Shaping a minibinder against a MarR-type domain

The starting design is a helical minibinder of 92 residues that rests its third and fourth helices against the target, an HTH marR-type domain-containing protein from an unclassified Microbacterium.

Target sequence: MAGEAPAATRRPLDGLAGHLVRRVQQRHTALWAEVVSPVVTGPQYAVLAVLAEQPGSSQRELGAALDLDASTIAGLVARLESRGQISREPDEVDARKKTLRLTPAGETLRASLAPRVDALQDALTGALTPGEREQLRDLLHRILAD

Starting design: SPLEELYKAFSEKLKEARKKVNSPAFQEFLRRVAEAKTAEELQKAADDYDPGDSEDAKELQKAAYSLAADIGIASPEEARKILERIREIIAQ

Co-folded model of the target and the binder:
């Protein structure tokens, strides 16, 4: 006989995948502050990470890459810019187009946080086997592909 | 070390800013930085400070943000030590 049932199966709404996703997101947010940074938020890091891979993105392109509405991405960009972590520069082809890039301070910050973001993934999914983690990623990708 | 380099940068920017800036807001900013016990408190001090058009004050504020970010990922002992050093240099 198995031991006791998992705590999640004994709670109201545990049969709703959407509710479980919300609870996992809450855990991710708490772990982020503890494992990654108490002062750089997940969305702020995501902006730094995307610009490391796609330097010269416009604000609109950055919002699309992160699946964030225009108001949310504008606030993130303004905050990071005021802190000296990203900068705006004229586009090389069309000077009227403004593009975003990491500053040296922003790149140093991103690089310092990246291994902690990797450790967060392990902390979040620590109860899962490596195979189960791969399956979870595949299932999440399928949900988001629609 | 990266944290030592950031401390040195902050120290240099503090010296430059003090030569030209002496507003009540600047003194309150320095007081809050000196009293900060956490990365969050240090970042909050920077968030609440308006450096206006002073480039020296802006550069000091950016140095404070860089310190807060690295203090936030440092061990508790390293964070405590660097915050004490910041307090000491401000007291000079």

Every structure and binding outcome described here is computed, not measured. On binder helix 3, E40 lies against target P38, Q43 reaches target V39 and R83, and D47 forms a salt bridge with R83. Along helix 4, binder K62, Y65, A69 and I73 meet target G84, R83, L109 and R116, respectively. Each step mutates the binder and is compared with the baseline, the best design so far.

What does I73N do, given that the isoleucine leans on target R116 and hydrogen-bonds to it through the backbone? It comes out far behind in the prediction, and the binder has no reliable placement. Asparagine keeps the same backbone atoms, so the likely loss is the isoleucine's nonpolar packing.

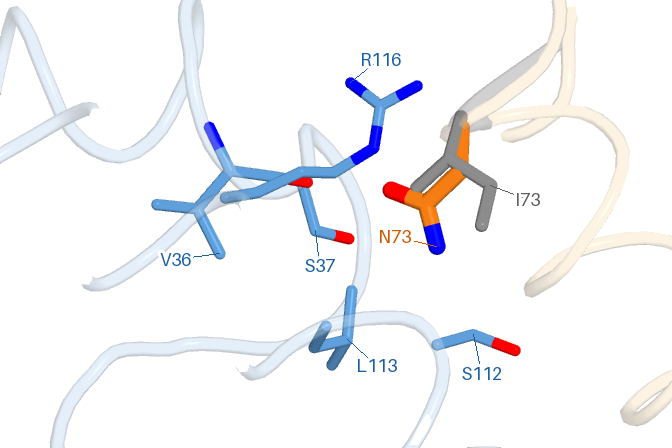
I73N overlaid on the earlier pose, with the old side chain in gray, the new one in orange, and target residues including V36, L113 and R116 in blue. These views use one predicted model apiece and draw its polar contacts as dashes; a bond that most other predictions lack is treated as absent in the text.

How does K62M fare, where the lysine lies against G84 in a target loop? The prediction puts it far behind, with the docking uncertain. Methionine is about as long as lysine but uncharged, which suggests that a polar group matters beside this loop.

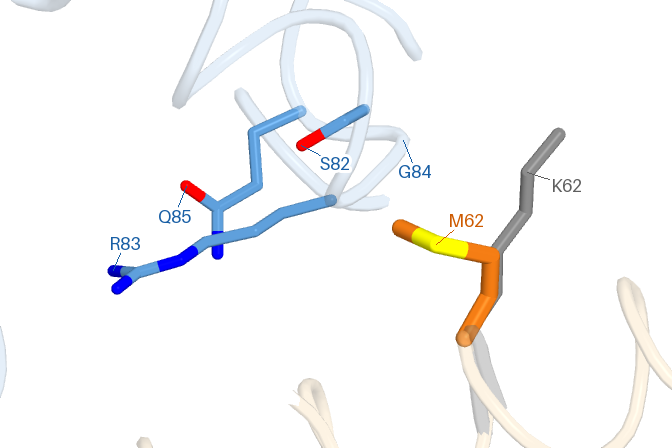
K62M overlaid on the earlier pose, near target S82, R83, G84 and Q85.

What happens when A69M lengthens the alanine that touches target L109? This variant falls far behind in the prediction and finds no dependable pose. There may be too little room for methionine where helix 4 meets the target.

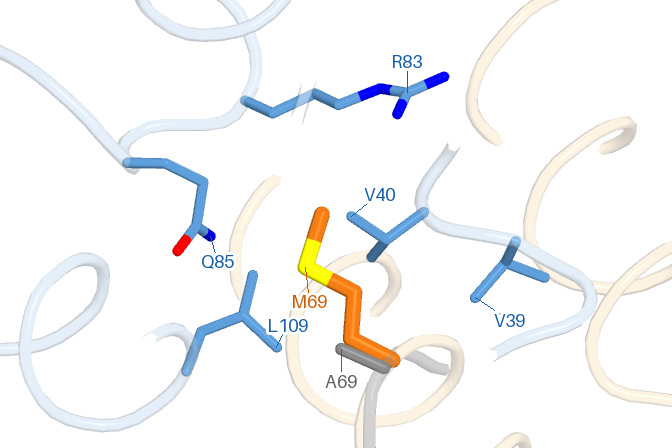
A69M with target V39, V40, Q85 and L109.

What about E40R + Y65M, which replaces the glutamate on target P38 and the tyrosine on target R83? The pair comes out far behind, and the predicted complex is too uncertain to read. Losing a flat ring against the arginine is a plausible cost, but the two mutations' effects cannot be separated.

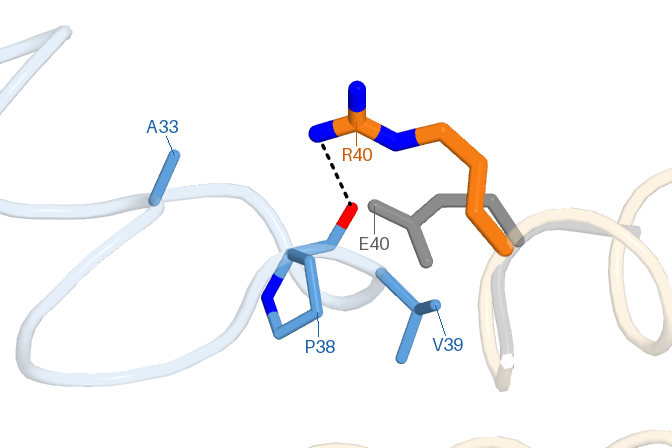
E40R with target A33, P38 and V39.

How does I73T compare with the isoleucine that rests on target R116? It lands far behind in the prediction, without a settled binding position. Threonine branches like isoleucine but is smaller and polar, so branching alone seems insufficient.

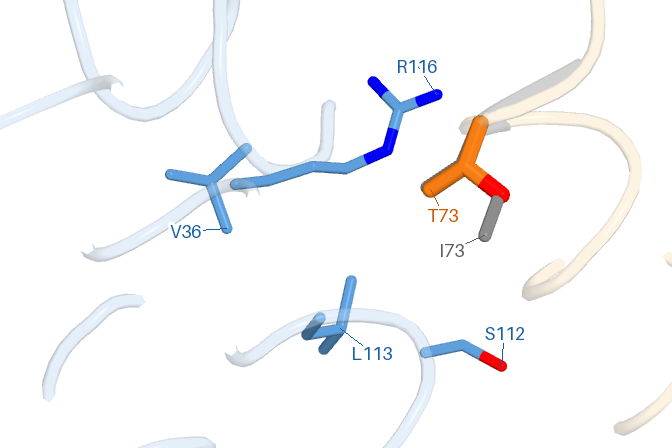
I73T overlaid on the earlier pose, near target V36, L113 and R116.

What follows from Q43I, when the glutamine touches target V39 and R83 and hydrogen-bonds to both, to V39 at its backbone? In the prediction it comes out behind, and its placement is unclear. An isoleucine side chain cannot make hydrogen bonds, which probably accounts for some of the loss.

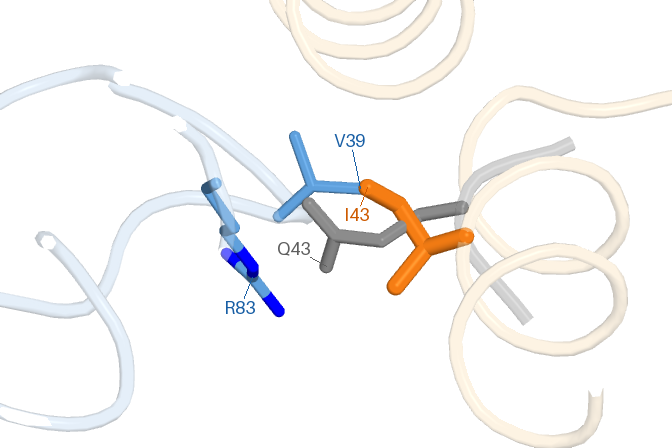
Q43I with target V39 and R83.

What is the effect of Y65F, which removes the hydroxyl from the ring lying on target R83? It comes out about level in the prediction, and the baseline keeps its tyrosine. Phenylalanine rests on R83 too, suggesting that the ring supplies the useful contact.

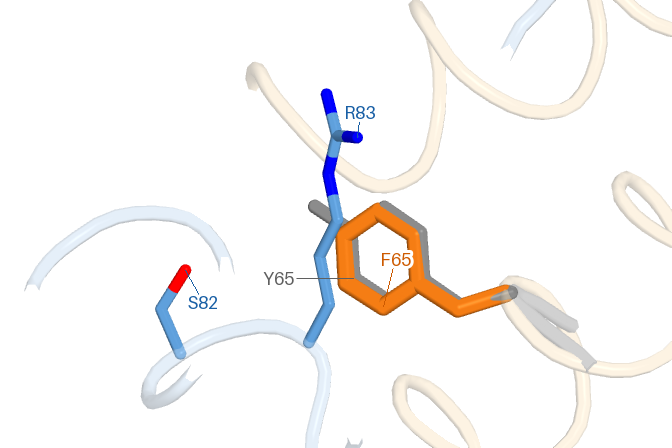
Y65F with target S82 and R83.

How does the design respond when K62E reverses the charge next to target G84? It drops far behind in the prediction, with no trustworthy pose. Backbone carbonyls exposed at the end of the neighboring target helix may make this a poor place for a negative charge.

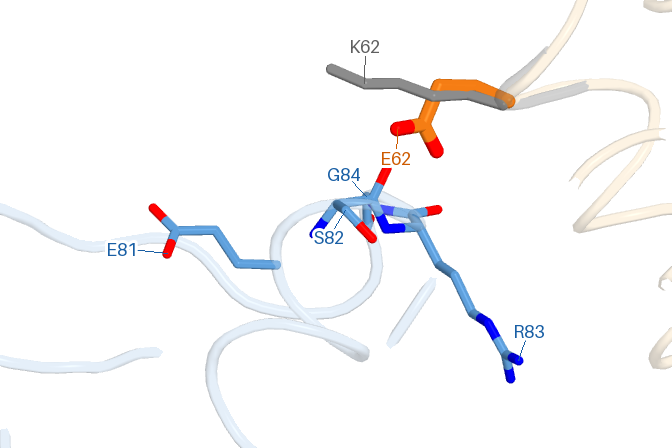
K62E overlaid on the earlier pose, near target E81, S82, R83 and G84.

And K62H, which puts a small ring in place of the same lysine on target G84? This comes out ahead in the prediction and becomes the baseline. The histidine hydrogen-bonds to the backbone of target S82 and lies against R83 and G84. A compact polar ring appears to suit this turn, offering both a hydrogen bond and a surface for packing.

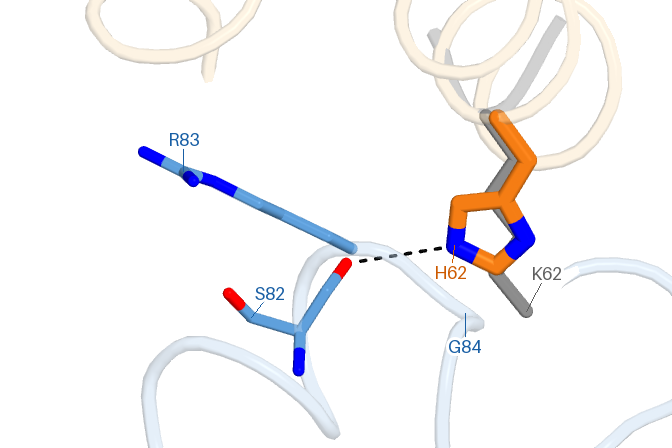
K62H with target S82, R83 and G84.

What does A69E do at an alanine that now only grazes target V39 and L109? The prediction leaves it far behind and cannot place the binder with confidence. A charge is probably unwelcome between these nonpolar residues, and the earlier methionine result suggests that size is also a problem.

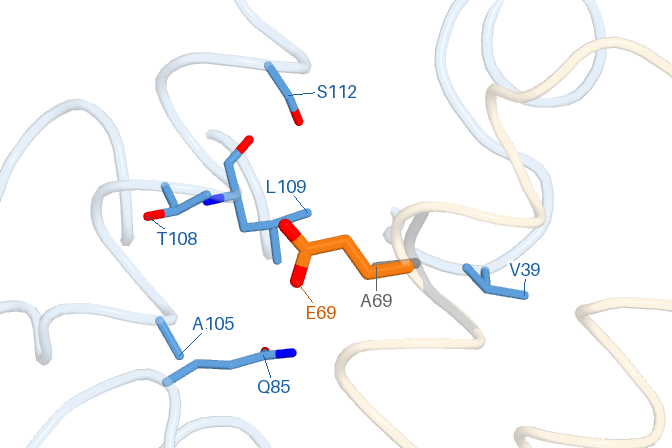
A69E overlaid on the earlier pose, near target V39, Q85 and L109.

What happens when H62W enlarges the ring that bonds to target S82 and touches R83 and G84? Tryptophan comes out far behind in the prediction, with no clear docking. It can also donate a hydrogen bond, but may be too bulky to sit where histidine does.

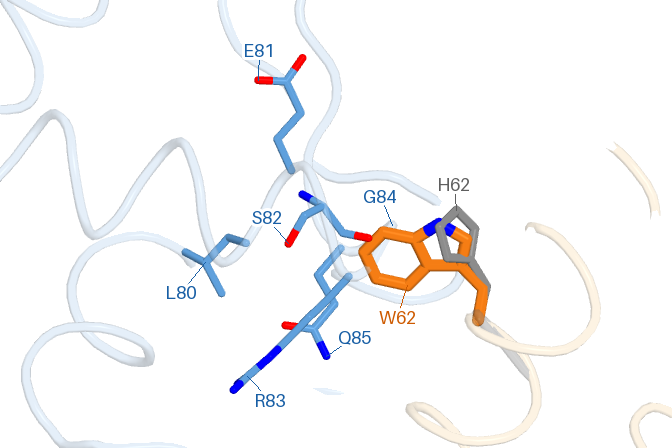
H62W overlaid on the earlier pose, beside target residues L80 through Q85.

How does A68S + I73F fare, changing an alanine that brushes target V39 and the isoleucine on target R116? Together they finish far behind in the prediction, and the pose is unreliable. Serine may weaken the helix, or phenylalanine may crowd the interface, but neither is tested alone.

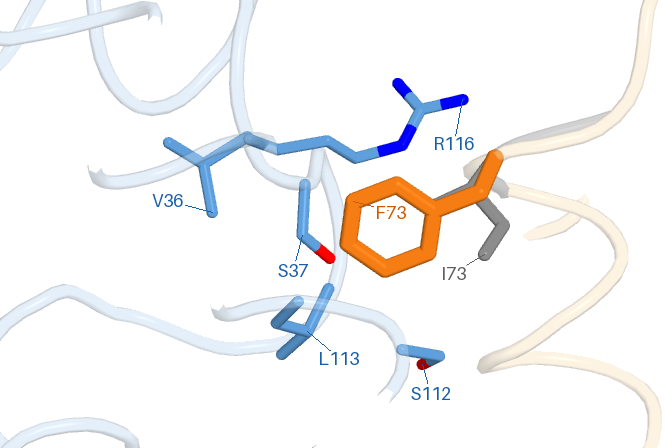
I73F overlaid on the earlier pose, near target V36, S112, L113 and R116.

What comes of S66Q, at a serine that scarcely reaches target A105? It comes out behind in the prediction. The glutamine does settle against A105, so the contacts do not explain the loss.

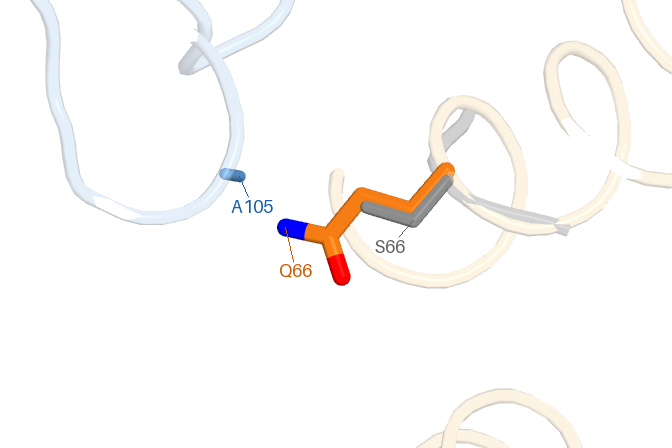
S66Q with target A105.

What about Y65F + G72A, at the tyrosine on target R83 and a glycine in faint contact with target P38? The prediction puts the pair ahead, and both mutations join the baseline. F65 stays on R83 and A72 fits against target P38 and V39, although binder Q43 loses its hydrogen bond to R83. Since Y65F alone is neutral in an earlier background, G72A is the likelier source of the gain. Its methyl group may fill a small gap, and alanine also favors a helix more than glycine does.

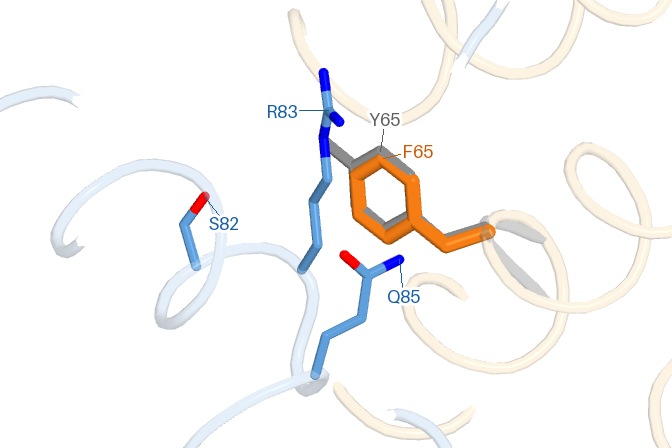
Y65F with target S82, R83 and Q85.

How does E40I compare with the glutamate lying on target P38? Isoleucine comes out ahead in the prediction and is carried forward. It touches the same proline, whose nonpolar ring is probably better matched by a hydrocarbon side chain than by a charged one.

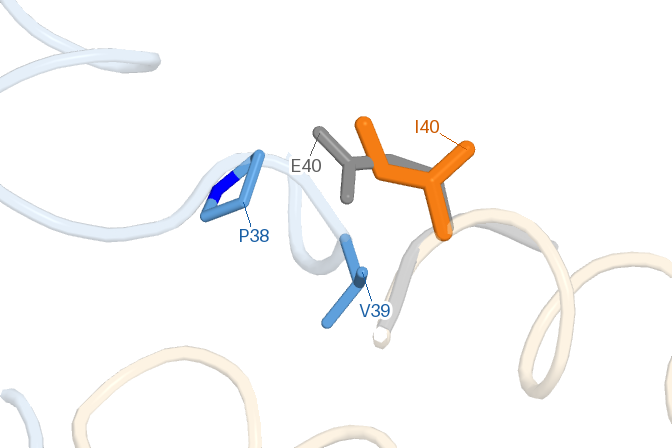
E40I with target P38 and V39.

What does I40P + A72I do, replacing the isoleucine on target P38 and the alanine on P38 and V39? This step ends far behind in the prediction, with no convincing arrangement of the two chains. Proline could disturb helix 3, and isoleucine could overfill the alanine's space. Either or both may be responsible.

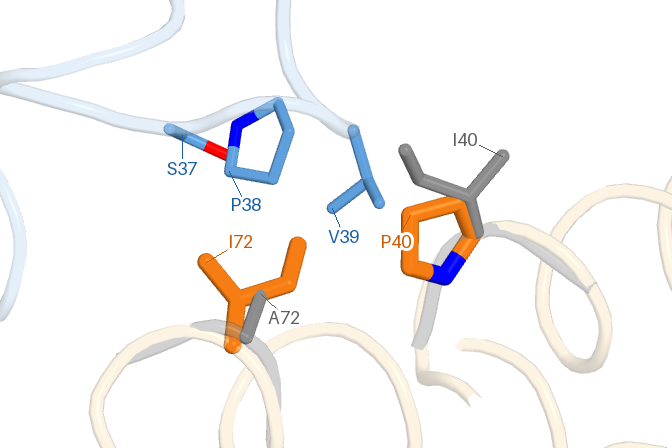
I40P + A72I overlaid on the earlier pose, near target S37, P38 and V39.

What follows when I40E + I73V changes the isoleucines on target P38 and R116? The variant comes out far behind in the prediction. E40 still touches P38, and V73 keeps both the packing and the backbone hydrogen bond with R116, so the contacts alone give no explanation. Restoring glutamate presumably gives up the earlier gain, and the shorter valine may add a cost of its own.

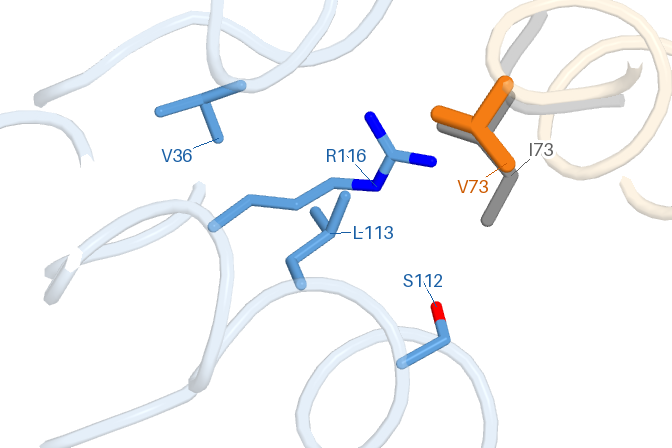
I73V with target V36, S112, L113 and R116.

What is the effect of K81E, at a helix 5 lysine that has no consistent contact with the target? It falls behind in the prediction. The glutamate has no lasting contact either, so any explanation is indirect, perhaps a change in the binder's overall charge or internal interactions.

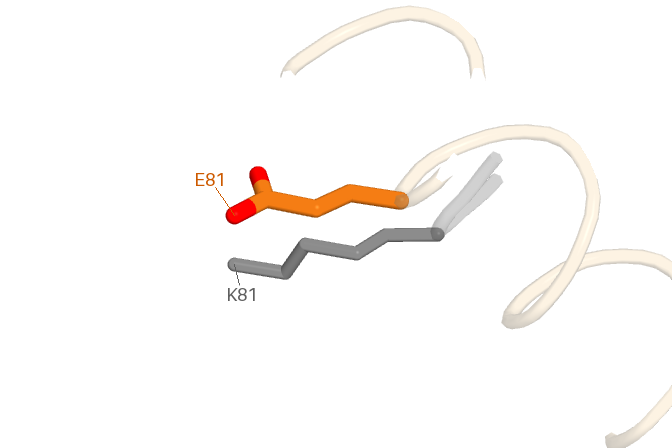
K81E, with no target residue close enough to be drawn.

The best design overall carries E40I + K62H + Y65F + G72A. It comes out far ahead of the starting design in the prediction, with a confidently modelled interface.

Final design: SPLEELYKAFSEKLKEARKKVNSPAFQEFLRRVAEAKTAIELQKAADDYDPGDSEDAKELQHAAFSLAADIAIASPEEARKILERIREIIAQ

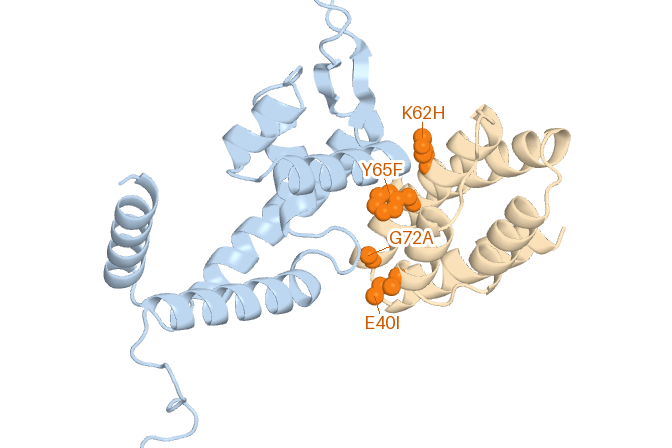
The whole final complex, with the target in pale blue, the binder in pale orange, and side chains that differ from the start as orange spheres.

What, then, does this target want from a binder? The predictions favor nonpolar cover for the target's P38 and V39 loop, with isoleucine at binder position 40 and a small alanine at 72, while glutamine is preferred to isoleucine at 43, beside V39. Around target R83, they favor histidine at binder position 62, bonding to the S82 backbone, and an aromatic ring at 65, lying on R83 and Q85. Binder D47, never varied, supplies an acidic partner for target R79 and R83. Against target R116, isoleucine at binder position 73 is preferred to the polar replacements tried.

The predictions disfavor larger side chains at binder position 69, methionine, glutamate or tryptophan at 62, glutamine at 66 and glutamate at 81. Proline at 40, isoleucine at 72, and phenylalanine or valine at 73 also call for caution, though each appears only alongside another mutation.